Side-chain changes in a minibinder designed against a DUF3791 protein

The starting design was a 92-residue minibinder that rested its third and fourth helices, and the loops following them, against a DUF3791 domain-containing protein from Eubacteriales. Binding was never measured, and every structure and outcome described here is a computational prediction.

Target sequence: MMADENIENSNELEFVVFCIENVAAKLGVDAERVYQAFTEKSDILNGYIVPEYEVLHTKSREYIVDDLLDVIKERAVEISFSNGEVQREQSSGMTANPILLQKKYCRIIECFAKQQGLSLDAALNFFYHSEVYQLIRDGVSDMHCMSDAYLVDELEQEYNRNME

Starting design: SKVEEAYKKFLNYLKKLGGDKKYEEVLKLVEELLKGFSEDDKVKIIELAMEYVRMAPDVEPEQVADDVLEAIAIEKDENPYEFLKEIKEKLN

Helix 3 of the binder lay along target residues A96 to R107 and reached across to D142 and C145, while the next loop met target S147 to A149. Helix 4 faced target F18, R61, I99 and K103, and the loop beyond it made hydrogen bonds to the target backbone at T58 and E62. Each mutant carried one change to the binder and was compared with the parent sequence, meaning the best design up to that point.

The first mutant, I74V, shortened a helix 4 isoleucine that touched target F18, R61 and I99 and made a hydrogen bond to R61 through its backbone. The change was computed to be neutral and was not kept. Valine preserved all of these contacts, suggesting that a slightly smaller branched hydrocarbon could fill the site adequately.

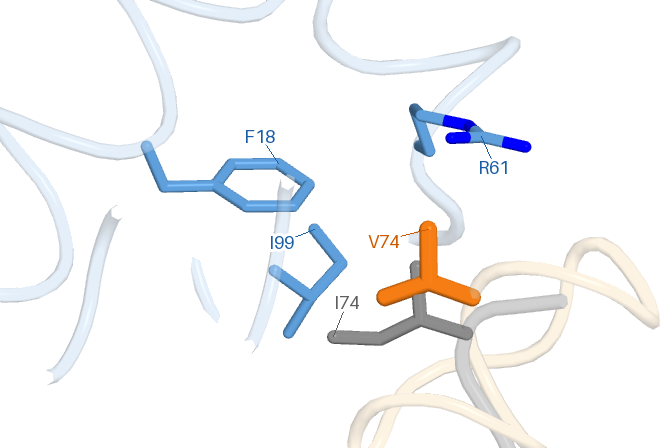
I74V beside target F18, R61 and I99, with the old side chain in gray, the new one in orange and target residues in blue. Here and below, any dashes link polar atoms that lie close in one sampled model; the text goes by what most predictions agree on, which may be fewer bonds.

M55R replaced a helix 3 methionine that nestled against target A96, L100 and L101, with its backbone hydrogen-bonded to target K104. This mutant was predicted to diminish binding severely and was discarded. The arginine could not be placed reliably, so its contacts were unknown, but burying a charge among such nonpolar side chains would probably be costly.

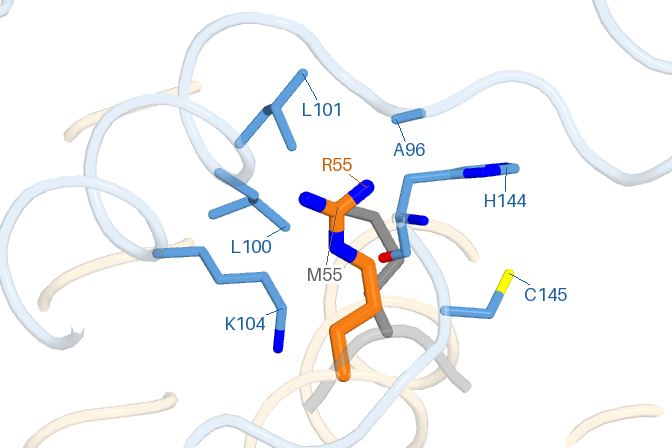
M55R with target A96, L100, L101, K104, H144 and C145.

At the adjacent position, R54F exchanged an arginine that formed a salt bridge with target D142 and lay against target C145. The change was computed to be unfavorable, and arginine stayed. Phenylalanine still reached C145, and binder Y81 gained a contact with target H57, but the salt bridge was gone. A charged, flexible side chain may have suited this spot better than an aromatic ring.

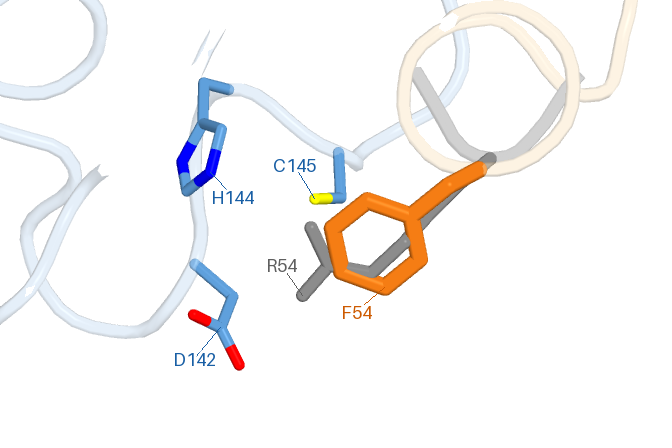
R54F near target D142, H144 and C145.

S38D altered a loop serine that had no consistent contact with the target. It was predicted to boost binding, and the mutant became the parent sequence. The aspartate made no lasting contact either, so the interface did not explain the gain. An effect on the binder's own loop or overall charge was possible.

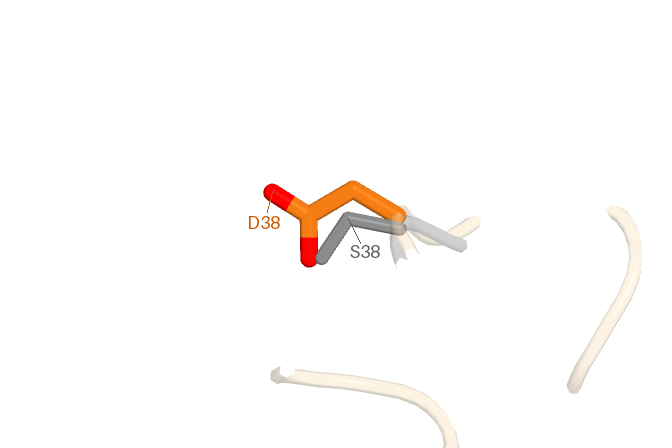
S38D, with no target residue near enough to be drawn.

In Y52K, lysine replaced a helix 3 tyrosine that leaned on target L100 and hydrogen-bonded to target R107. The change was predicted to destabilize the complex greatly and was dropped. Lysine still touched L100 but brought a positive charge close to R107. Binder R54 also lost its salt bridge, and binder D58 lost its contact with target S147 and its hydrogen bond to the target D148 backbone. Repulsion from R107 may have unsettled this whole region.

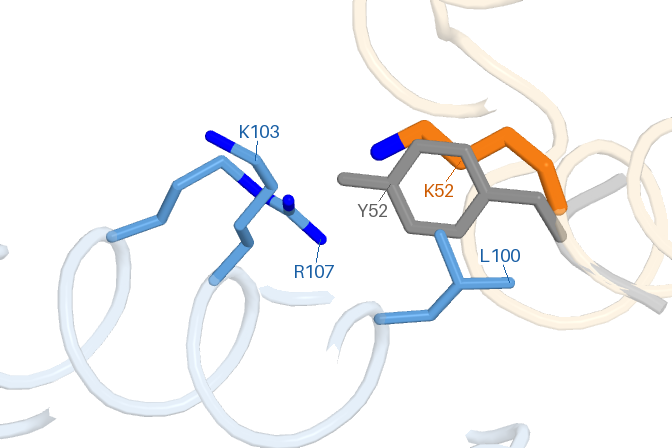
Y52K with target L100, K103 and R107.

I74K returned to the isoleucine lying among target F18, R61 and I99. It was computed to be highly unfavorable, leaving the parent sequence unchanged. Lysine reached F18 and I99, but the contact and backbone hydrogen bond with R61 disappeared. Since valine had been tolerated, the likely difficulty was a long, positively charged side chain in a nonpolar site bordered by an arginine.

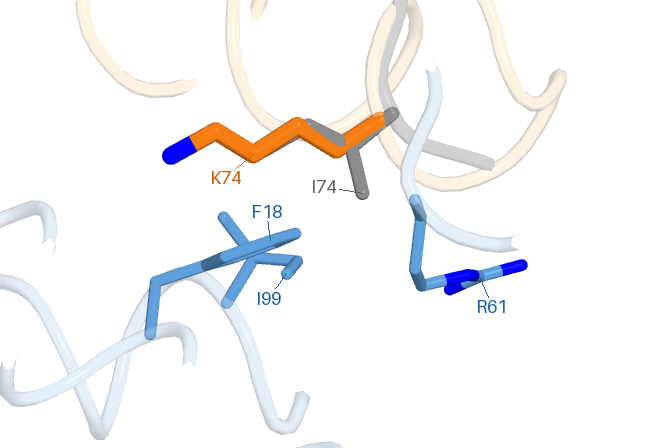
I74K among target F18, R61 and I99.

Y52E put glutamate in place of the tyrosine that met target L100 and R107. This change was predicted to stabilize the complex and joined S38D in the parent sequence. Glutamate maintained the L100 contact and formed a salt bridge with R107. Set beside the lysine result, this suggested that the ring was dispensable and that the position responded to how well it complemented the target's positive charge.

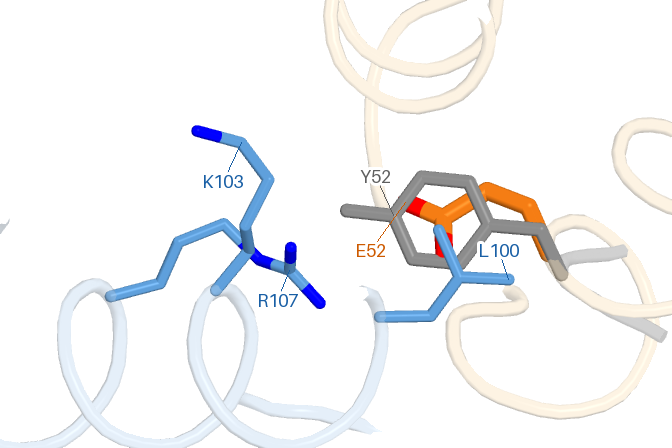
Y52E alongside target L100, K103 and R107.

E51Q removed the charge from a helix 3 glutamate that touched target N97 and L100 and hydrogen-bonded to the N97 backbone. Predicted binding was essentially unchanged, and glutamate was retained. Glutamine only grazed target M94, T95, N97 and L100, which implied that the original contacts had brought little net benefit.

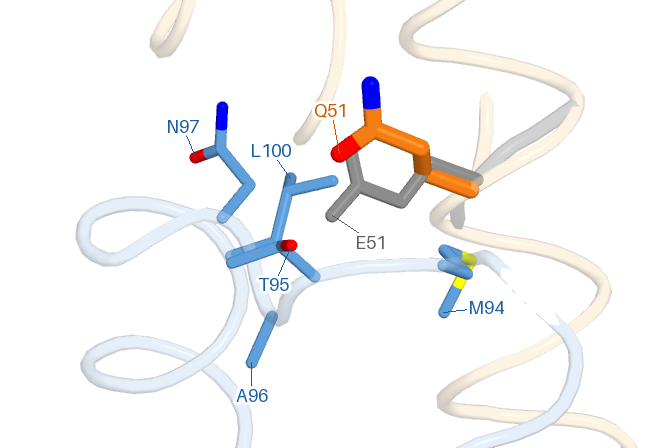
E51Q with target M94, T95, A96, N97 and L100.

E52I substituted isoleucine for the glutamate that rested on target L100 and paired with target R107. The mutant was predicted to diminish binding sharply and was set aside. Isoleucine touched L100 but offered nothing to R107, and binder E51 and E75 lost interactions with target N97. New hydrogen bonds from binder N79 to the target backbone evidently did not compensate. Taken together, the variants at position 52 suggested that nonpolar contact was insufficient without a polar partner for R107.

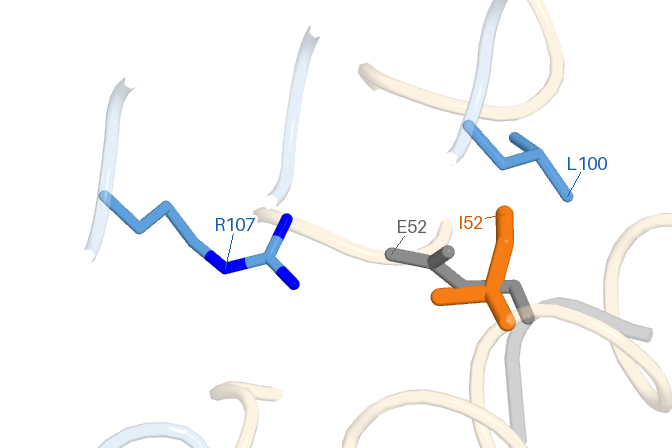
E52I next to target L100 and R107.

On helix 4, E75V replaced a glutamate that hydrogen-bonded to target N97 and lay against target I99. The change was computed to be strongly unfavorable and was not adopted. No dependable bound arrangement emerged, so the cause remained uncertain. Valine's side chain cannot form the hydrogen bond and is less suited to a helix, and either could have contributed.

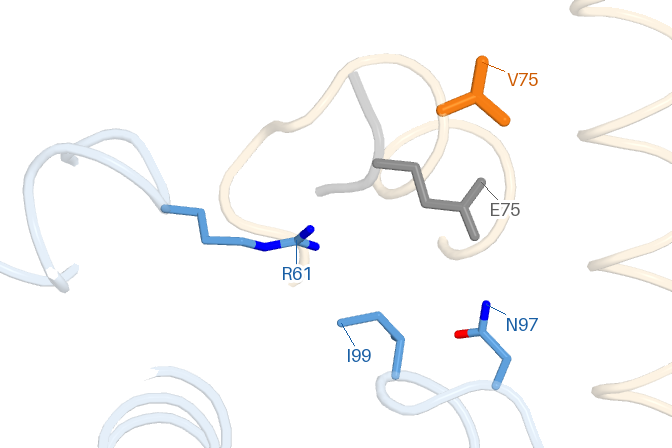
E75V near target R61, N97 and I99.

A71L enlarged a helix 4 alanine that sat against target I99. It was predicted to destabilize the complex markedly, and alanine was kept. Leucine touched both I99 and L100 of the target, but binder E52 lost its salt bridge, and binder I74 lost its contact with target F18 and its hydrogen bond to target R61. The extra bulk probably wedged the surfaces apart, gaining a local contact at the expense of those on either side.

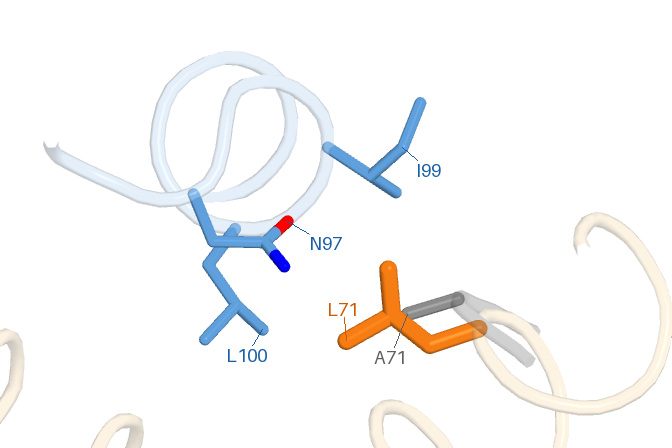
A71L with target N97, I99 and L100.

R54W placed tryptophan at an arginine that, in the current parent sequence, touched only target C145. The mutant was predicted to diminish binding and was not carried forward. Tryptophan spread over target M94, H144 and C145, while binder D67 lost its salt bridge with target K103. The bridge to target D142 was already absent from this parent, so its loss could not account for both aromatic mutants. Rigid rings may instead have fitted here less well than flexible arginine.

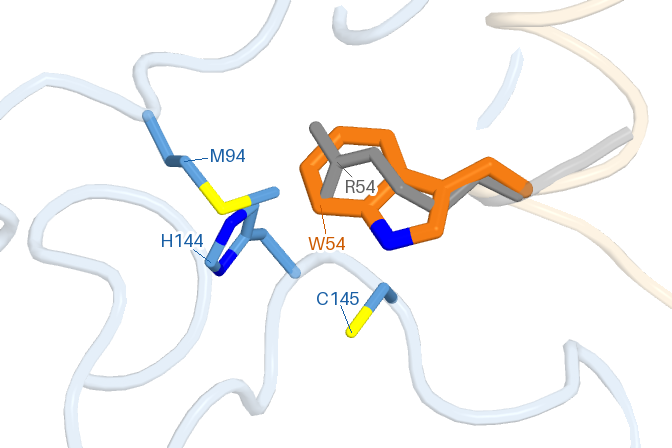
R54W beside target M94, H144 and C145.

D58P changed a loop aspartate that touched target S147 and D148 and hydrogen-bonded to the backbone of D148 and A149, despite sharing the negative charge of D148. The substitution was computed to be very unfavorable and was rejected. Proline contacted only target R107, binder P57 left target S147 as binder A56 met it, and the E52 salt bridge was lost. Aspartate had probably capped the start of a target helix by accepting hydrogen bonds from its exposed backbone amides. Proline's side chain cannot do this and may also have reshaped the loop.

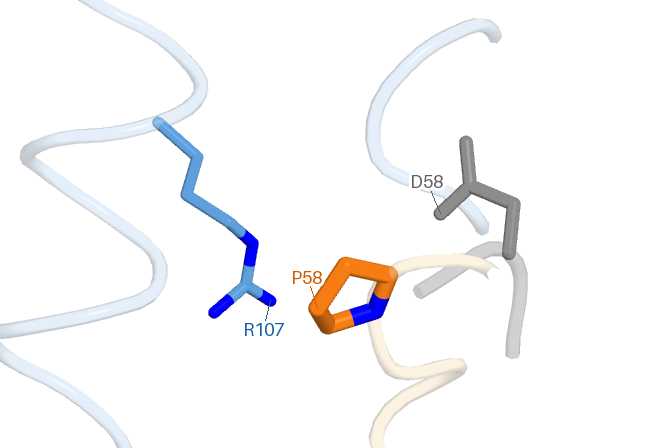
D58P with target R107, showing the old binder overlaid on the new pose.

N79W introduced tryptophan at a loop asparagine that touched target T58 and hydrogen-bonded to its backbone. The predicted stability of the complex hardly moved, and the parent sequence stood. Tryptophan merely brushed target H57, T58 and K59, and the hydrogen bonds from binder I74 to target R61 and from binder D77 to target E62 lapsed. This edge of the interface appeared able to loosen at little cost.

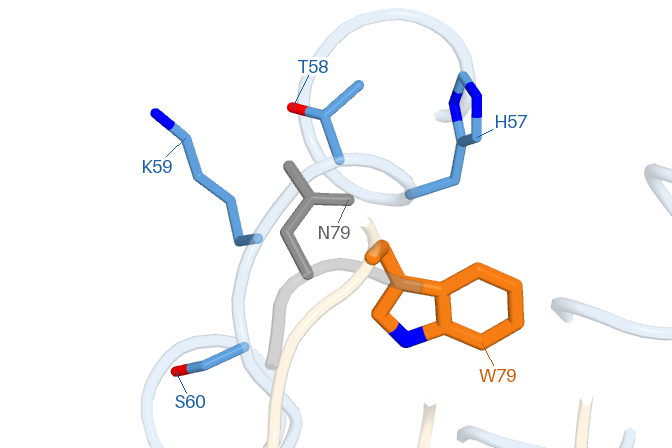
N79W near target H57, T58, K59 and S60.

N79T exchanged the same asparagine, with its hydrogen bond to target T58, for threonine. It too was computed to be neutral and was not kept. Threonine made only a glancing contact with T58. With both a large and a small replacement tolerated, the asparagine's hydrogen bond seemed to matter little.

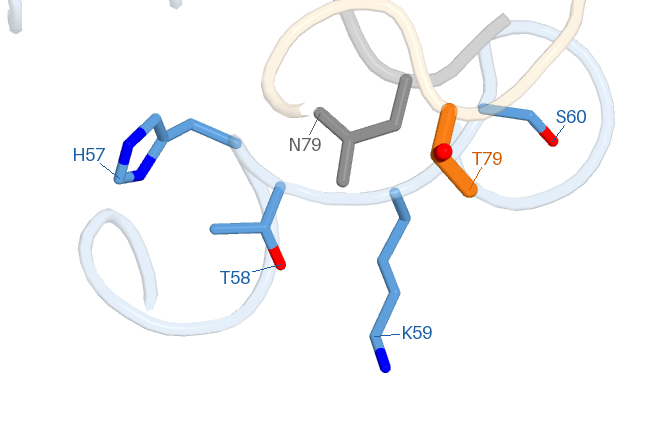
N79T with target H57, T58, K59 and S60.

The best design overall carried S38D and Y52E. Together these changes were predicted to boost binding greatly over the starting design, and the interface was modelled with confidence.

Final design: SKVEEAYKKFLNYLKKLGGDKKYEEVLKLVEELLKGFDEDDKVKIIELAMEEVRMAPDVEPEQVADDVLEAIAIEKDENPYEFLKEIKEKLN

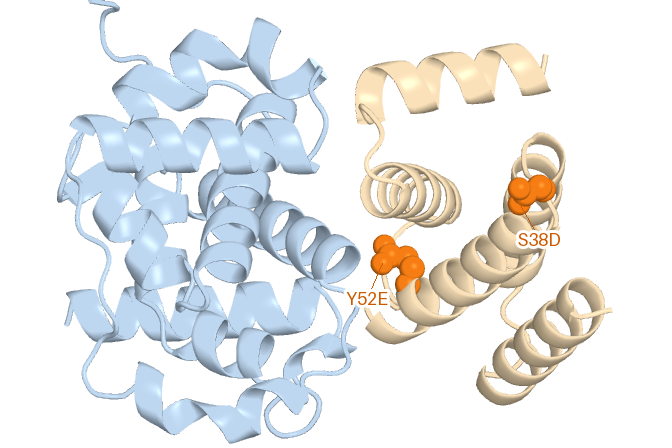
The whole final complex, with the target in pale blue, the binder in pale orange and the side chains changed by S38D and Y52E as orange spheres.

The predictions favored a binder that covered the target's nonpolar surface with closely fitting side chains: methionine at position 55 against target A96, L100 and L101, a small alanine at 71 against I99, and isoleucine or valine at 74 beside F18. Around these they favored acidic residues with specific partners, namely glutamate at 52 for target R107, aspartate at 58 for the backbone of target D148 and A149, and, with less structural certainty, glutamate at 75 for target N97. Arginine was preferred to aromatic residues at 54, aspartate at 38 helped for no evident reason, and positions 51 and 79 tolerated the replacements tried. The changes to avoid, as modelled, were positive charge at 52, 55 or 74, added bulk at 71, and nonpolar replacements that removed the polar pairings at 52, 58 or 75.